# Side-chain edits in a minibinder against Trichococcus YlbF/YmcA

The binder covers a largely helical surface of the control of competence regulator ComK YlbF/YmcA from Trichococcus. A long helical stretch presents aliphatic and aromatic side chains interspersed with polar, often acidic ones, and neighbouring helices complete the site. The starting design is a 64-residue minibinder with two helices joined by a loop.

Target sequence: MNEQQNIKEPIVNEELDKMIELLKGHETILRYQRMEKVVAQNSTLEKLVEDIKKKQKEAAAFEYYAKPLAAKKIADELAALNRQLKENITVQQYRDALWDANEILENTVVIIQNEVDAVTNKEDTGSNK

Starting binder: MKAIIAILFIIVMILFKRVKKAQEKIKVVDSPDDKKLEKKMDKNAEKIEKLKKRMKKLGILPDD

All structures and outcomes here are computed predictions, plausible but not verified by measurement. Each mutant is made from, and compared with, the incumbent, meaning the best design so far. Edits always refer to the binder.

## p.Lys36Glu + p.Asn44Leu

Applied to the starting design, p.Lys36Glu + p.Asn44Leu is predicted to be binding-neutral and is not kept. In the binder's second helix, position 36 rests against target Trp99 with either charge. Leu44 gives up the asparagine's hydrogen bond to target Asn102, keeps target Glu106 and adds target Leu105 and Val109, so nonpolar contact may compensate for the lost bond.

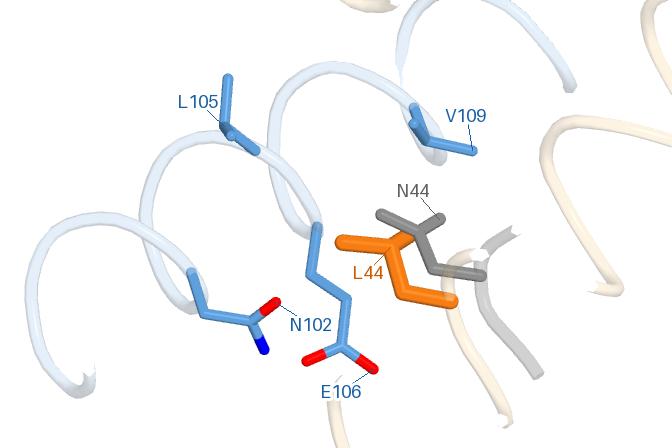
p.Asn44Leu beside target Asn102, Leu105, Glu106 and Val109, with the old side chain gray, the new one orange and target residues blue. Here and below, any dashes link polar atoms that lie close in one sampled model; a bond that most other predictions lack is treated as absent in the text.

## p.Phe16Leu + p.Val19Arg

If p.Phe16Leu + p.Val19Arg is made, the binder is expected to bind worse, so the incumbent stays. In the first helix, Leu16 only grazes target Leu105, against which the phenylalanine packs. Arg19 exchanges the valine's contacts with target Tyr32 and Ala101 for target Leu98. Both reduced packing and a charge in nonpolar surroundings could contribute.

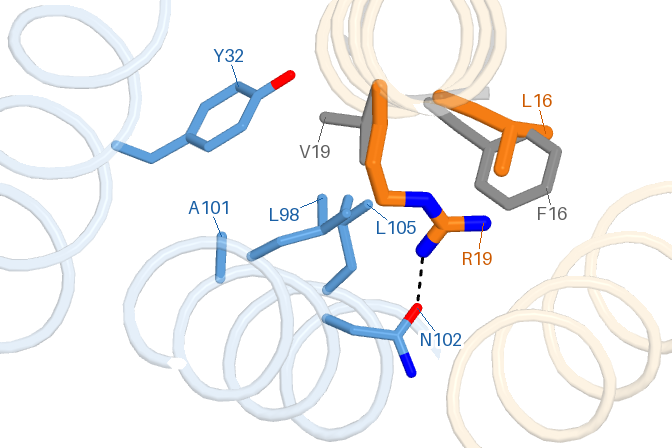
p.Val19Arg and p.Phe16Leu with target Tyr32, Leu98, Ala101 and Leu105.

## p.Lys2Glu + p.Asn44Leu

What p.Lys2Glu + p.Asn44Leu does to predicted binding is leave it about as it is, and the incumbent stands. Binder position 2 merely brushes target Val119 with either charge. Leu44 again trades the hydrogen bond to target Asn102 for packing against target Leu105 and Val109, apparently an even exchange.

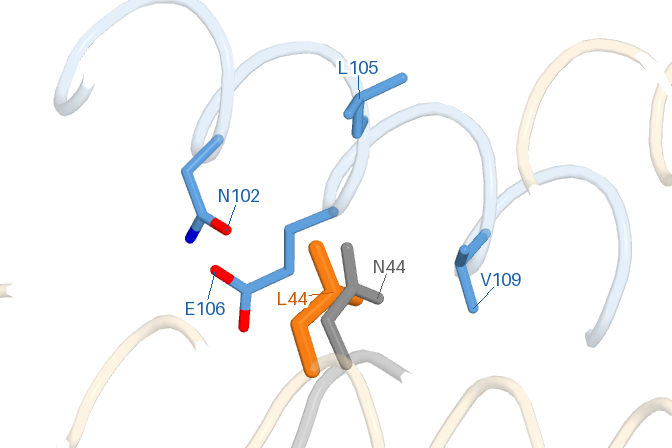
p.Asn44Leu among target Asn102, Leu105, Glu106 and Val109.

## p.Lys2Tyr + p.Phe9Pro + p.Arg18Tyr + p.Asp34Gln

For p.Lys2Tyr + p.Phe9Pro + p.Arg18Tyr + p.Asp34Gln, the computed verdict is a severely impaired binder, which is discarded. Tyr18 loses the arginine's salt bridge to target Glu36 and backbone hydrogen bond with target Tyr32. Gln34 reduces a salt bridge with target Arg95 to a hydrogen bond, while position 2 remains peripheral. Pro9 still meets target Ile112, but proline lacks an amide hydrogen and may disturb the first helix.

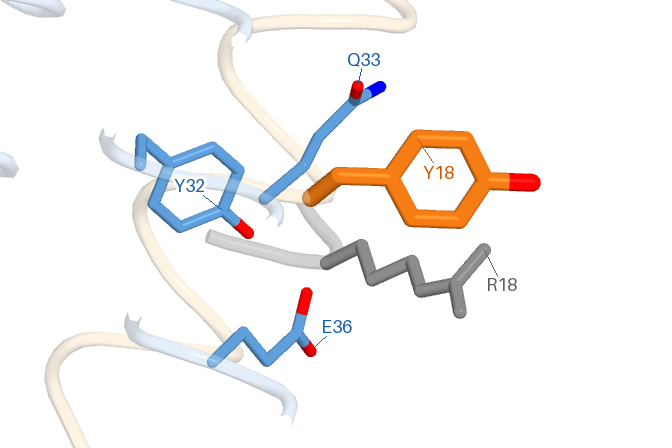
p.Arg18Tyr with target Tyr32, Gln33 and Glu36.

## p.Phe9His + p.Val12Glu

In short, p.Phe9His + p.Val12Glu gives much worse predicted binding and is dropped. In the incumbent, Phe9 lies against target Ile112, and Val12 against target Leu105 and Thr108. Neither replacement holds a lasting contact, which suggests that this mostly nonpolar patch cannot repay polar groups for leaving water.

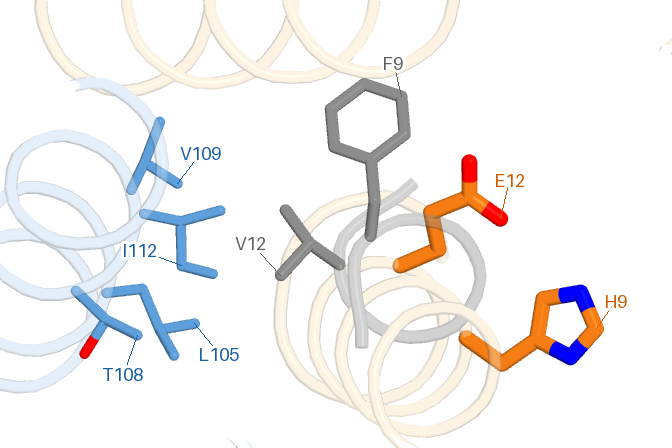
p.Val12Glu and p.Phe9His with target Leu105, Thr108, Val109 and Ile112.

## p.Lys40Val + p.Arg54Met

Applied to the incumbent, p.Lys40Val + p.Arg54Met is modelled as binding-neutral and is not adopted. Val40 loses salt bridges to target Glu103 and Glu106 but still touches target Trp99. Met54 loses the bridge to target Asp117 but still touches target Val116. These second-helix ion pairs appear dispensable, perhaps because water competes for them.

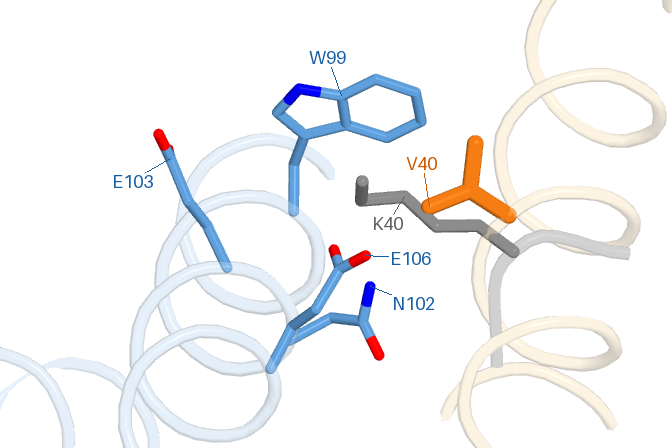
p.Lys40Val with target Trp99, Glu103 and Glu106.

## p.Ile11Leu + p.Val19Met

If p.Ile11Leu + p.Val19Met is made, the binder is predicted to bind better, and this mutant becomes the incumbent. Met19 retains the valine's contacts with target Tyr32 and Ala101 and extends to target Leu98, Asn102 and Leu105. Position 11, previously without a stable partner, makes only glancing contacts. The flexible, nonpolar methionine probably fills the site more completely, although the two edits are not tested separately.

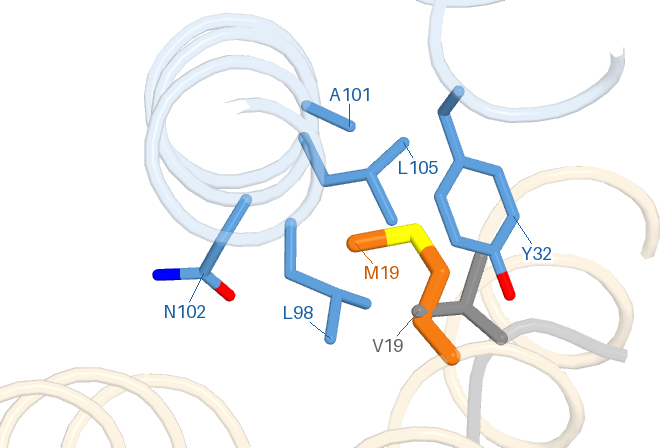
p.Val19Met among target Tyr32, Leu98, Ala101, Asn102 and Leu105.

## p.Met1Gln + p.Ile5Glu + p.Ile7Leu + p.Arg18Val

The predicted effect of p.Met1Gln + p.Ile5Glu + p.Ile7Leu + p.Arg18Val is to weaken binding, and the mutant is set aside. Binder Ile5 packs against target Leu16 and Glu115, whereas Glu5 brings a like charge close to that glutamate, probably causing repulsion. Val18 loses the arginine's contact with target Glu36. Positions 1 and 7 give up only faint contacts.

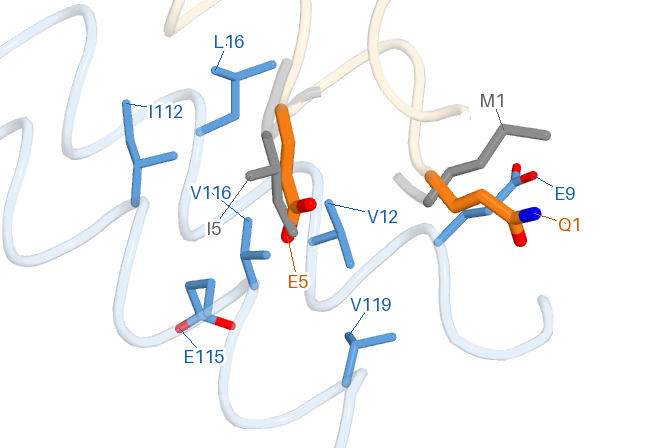
p.Ile5Glu and p.Met1Gln with target Leu16, Ile112, Glu115 and Val119.

## p.Ile7Leu + p.Lys40Tyr + p.Arg54His + p.Leu58Lys

For p.Ile7Leu + p.Lys40Tyr + p.Arg54His + p.Leu58Lys, the computed verdict is an equivalent binder, leaving the incumbent in place. Tyr40 lies along target Trp99, Asn102 and Glu103 and hydrogen-bonds to target Glu106, while His54 hydrogen-bonds to target Asp117. These contacts seem to serve as well as the former salt bridges. Lys58 settles against target Thr120, and Leu7 has no stable partner.

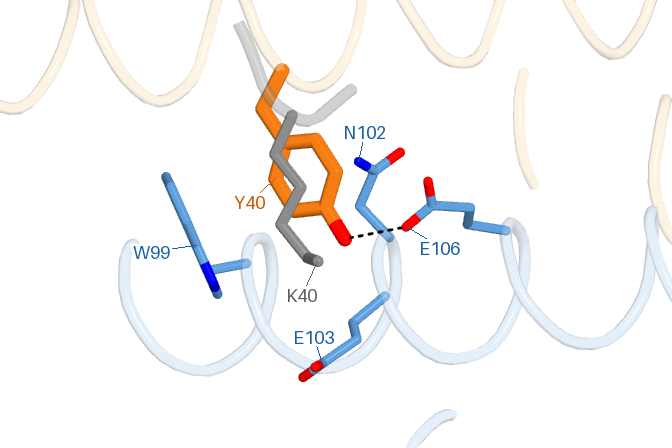
p.Lys40Tyr with target Trp99, Asn102, Glu103 and Glu106.

## p.Ile4Trp + p.Met19His + p.Gln23Val + p.Lys40Asn

In brief, p.Ile4Trp + p.Met19His + p.Gln23Val + p.Lys40Asn gives far worse predicted binding and is rejected. His19 loses the methionine's contacts with target Tyr32 and Ala101, suggesting that a rigid, polar ring fits poorly. Trp4 shifts from target Leu16 to target Lys18 and Glu115, Val23 meets target Leu98, and Asn40 replaces packing and salt bridges with a hydrogen bond to target Glu106. No single edit can be assigned the loss.

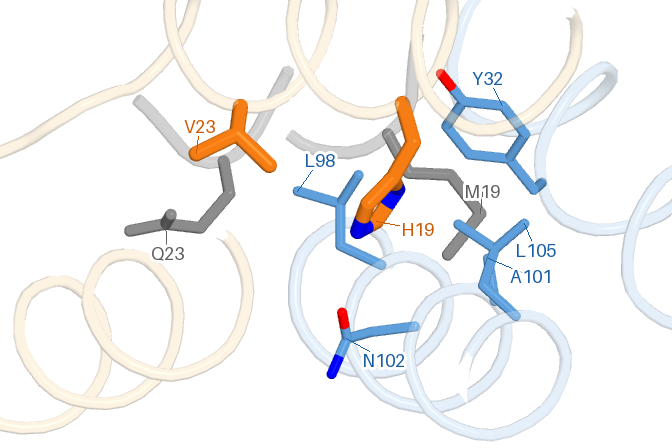
p.Met19His and p.Gln23Val with target Tyr32, Leu98, Ala101 and Leu105.

## p.Met1Ser + p.Ile4Ala + p.Ser31Asp + p.Asp33Lys

Applied to the incumbent, p.Met1Ser + p.Ile4Ala + p.Ser31Asp + p.Asp33Lys is predicted to favor binding, and all four edits are carried forward. In the binder's loop, Ser31 scarcely reaches target Lys86 and Arg95, whereas Asp31 packs against the former and forms a salt bridge with the latter. Binder Ile26 also gains contact with target Leu85 and Val91. Ser1 and Ala4 lack stable partners, and Lys33 largely withdraws from target Arg95. Charge complementarity at the loop is a plausible explanation, though it is not isolated.

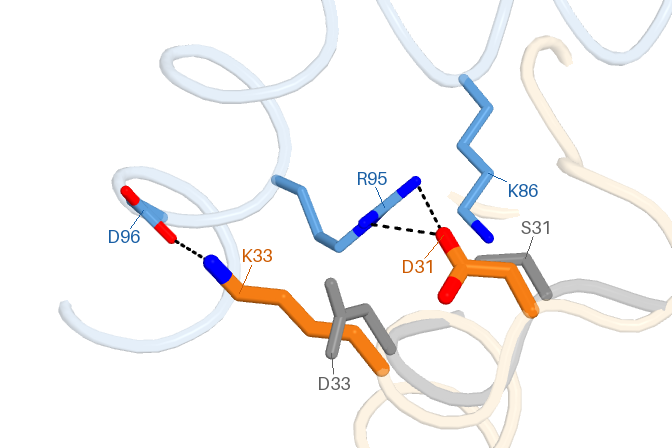
p.Ser31Asp and p.Asp33Lys with target Lys86, Arg95 and Asp96.

## p.Phe9Ser + p.Met41Ala + p.Leu51Ile + p.Arg54Val

If p.Phe9Ser + p.Met41Ala + p.Leu51Ile + p.Arg54Val is made, binding is expected to worsen, so the incumbent remains. Ser9 and Ile51 both lose packing against target Ile112, and Ala41 hardly reaches target Asn102. Val54 keeps target Val116 but not the bridge to target Asp117. Thinner packing from both helices is the likelier cause, since losing that bridge is tolerated in earlier mutants.

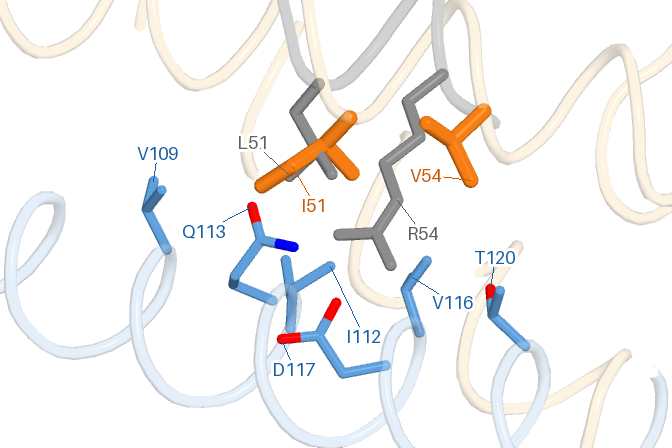
p.Leu51Ile and p.Arg54Val with target Ile112, Gln113, Val116 and Asp117.

## p.Lys2Thr + p.Leu37Arg + p.Lys40His + p.Met41Gln

What p.Lys2Thr + p.Leu37Arg + p.Lys40His + p.Met41Gln does to modelled binding is weaken it, and the edits are not kept. Arg37 gains a salt bridge to target Asp96, but abandons the leucine's packing against target Leu98 and may be repelled by target Arg95. Thr2 loses a bridge to target Glu123, His40 trades its bridges for a hydrogen bond to target Glu106, and Gln41 only skims target Asn102.

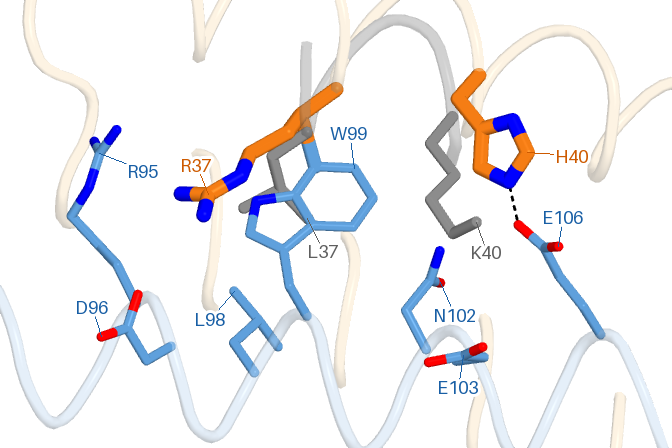
p.Lys40His and p.Leu37Arg with target Arg95, Asp96, Leu98, Trp99 and Glu106.

## p.Asn44Leu + p.Leu51Gln

For p.Asn44Leu + p.Leu51Gln, the predicted verdict is an equivalent binder, and the incumbent is unchanged. Leu44 replaces the hydrogen bond to target Asn102 with packing against that residue and target Leu105. Gln51 keeps target Gln113 but loses target Ile112, a loss that is either minor or offset at position 44.

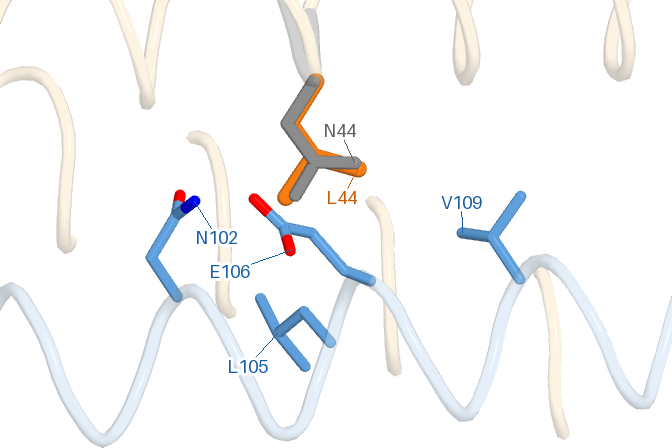
p.Asn44Leu with target Asn102, Leu105 and Glu106.

## p.Leu8Ala + p.Phe9Leu + p.Arg18Glu + p.Asp34Lys

Put briefly, p.Leu8Ala + p.Phe9Leu + p.Arg18Glu + p.Asp34Lys gives worse computed binding and is discarded. Ala8 loses target Thr108, and Leu9 retains only a trace of contact with target Ile112. The charge reversals remove the salt bridges from binder position 18 to target Glu36 and from position 34 to target Arg95. Packing and electrostatics may both suffer.

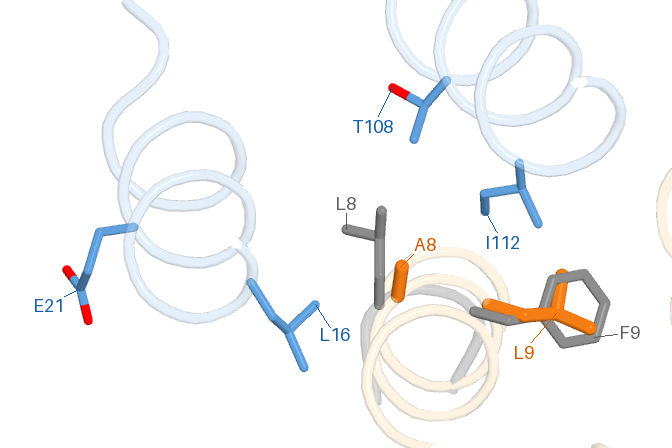
p.Leu8Ala and p.Phe9Leu with target Leu16, Thr108 and Ile112.

## p.Ser1Asp + p.Lys27Leu

Applied to the incumbent, p.Ser1Asp + p.Lys27Leu is predicted to disfavor binding and is dropped. Position 1 has no stable contact before or after, and Leu27 loses only the lysine's light touch on target Asn82 and Leu85. Contacts fade elsewhere, including the backbone hydrogen bond from binder Ala22 to target Tyr94, but those of the edited residues do not explain the result.

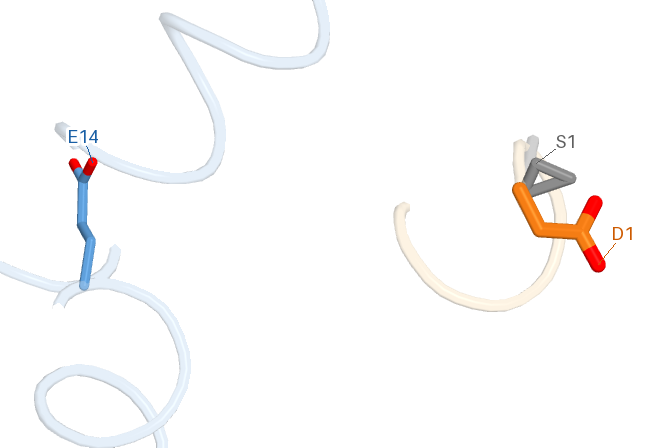
p.Ser1Asp with target Glu14.

## p.Val12Met + p.Met19Trp + p.Asp34Gln + p.Asn44His

If p.Val12Met + p.Met19Trp + p.Asp34Gln + p.Asn44His is made, the binder is expected to bind far worse, and the incumbent stays. Met12 adds target Val109 and Ile112, and Trp19 gains target Ile29 while losing target Asn102. Neighbouring binder Leu15 loses target Leu105, hinting that the added bulk displaces the helix. Gln34 also forfeits the salt bridge to target Arg95, and His44 the hydrogen bond to target Asn102.

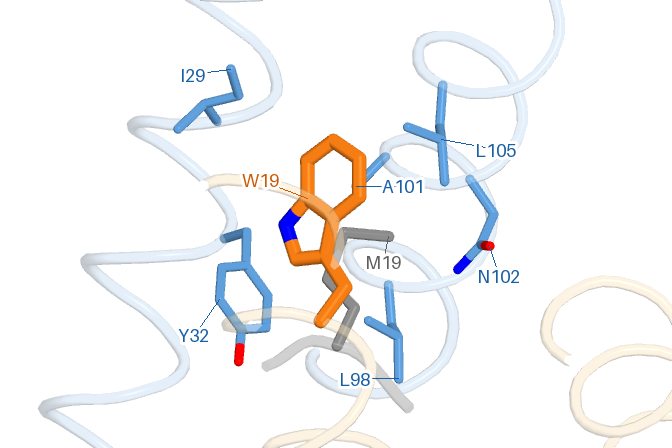
p.Met19Trp among target Ile29, Tyr32, Leu98, Ala101 and Leu105.

## p.Val28Pro + p.Asp34Val + p.Lys40Gln + p.Asn44His

The predicted effect of p.Val28Pro + p.Asp34Val + p.Lys40Gln + p.Asn44His is to weaken binding greatly, and the mutant is rejected. Pro28 exchanges packing against target Leu85 and Lys86 for a backbone hydrogen bond to target Gln56, possibly reshaping the loop. Val34 touches target Arg95 without pairing its charge, and Gln40 retains only target Trp99. His44 keeps the hydrogen bond to target Asn102 and adds packing, which does not rescue the combination.

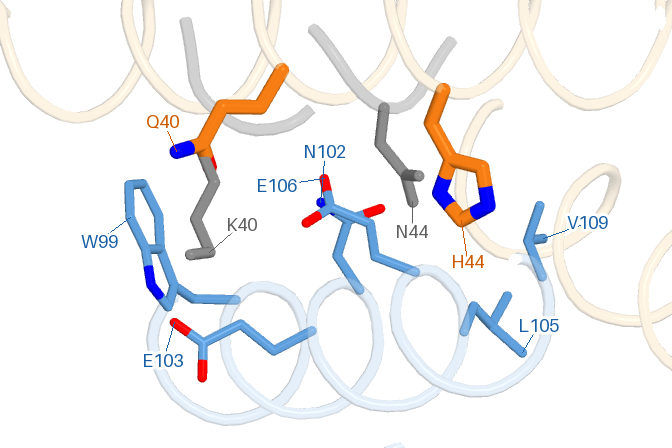
p.Asn44His and p.Lys40Gln with target Trp99, Asn102, Leu105 and Glu106.

## The final design and what the target asks of a binder

The best design overall carries p.Met1Ser + p.Ile4Ala + p.Ile11Leu + p.Val19Met + p.Ser31Asp + p.Asp33Lys. It is predicted to bind far better than the starting design, and its interface is modelled with confidence.

Final binder: SKAAIAILFILVMILFKRMKKAQEKIKVVDDPKDKKLEKKMDKNAEKIEKLKKRMKKLGILPDD

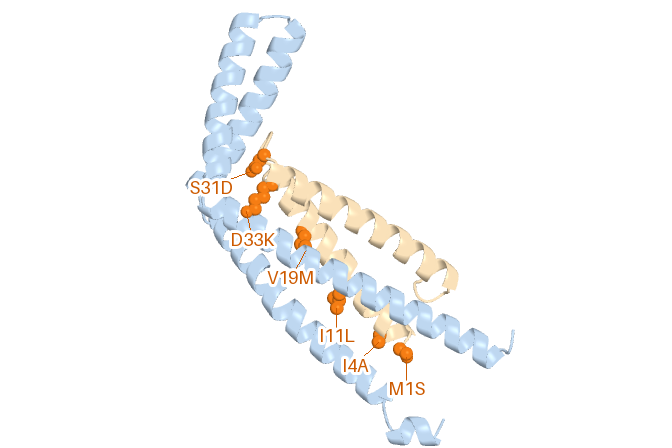
The final complex, with the target pale blue, the binder pale orange and side chains that differ from the start as orange spheres.

The predictions favor a nonpolar face on the binder's first helix, with Leu8, Phe9, Val12 and Phe16 covering target Leu105, Thr108 and Ile112. At position 19 they favor methionine, a flexible chain reaching from target Tyr32 to target Leu105. On the second helix, they favor nonpolar Leu37 against target Leu98 and Trp99. The preferred charges are acidic Asp31 and Asp34 near target Arg95, and basic Arg18 near target Glu36. Binder positions 36, 40, 44, 51 and 54 tolerate at least some substitutions.

Changes to avoid include polar or smaller residues on the nonpolar face; arginine, histidine or tryptophan at position 19; like charges beside target Arg95 or Glu115; proline at position 9 or 28; and possibly histidine at position 44. Because every mutant combines edits, each of these preferences remains an inference from grouped predictions.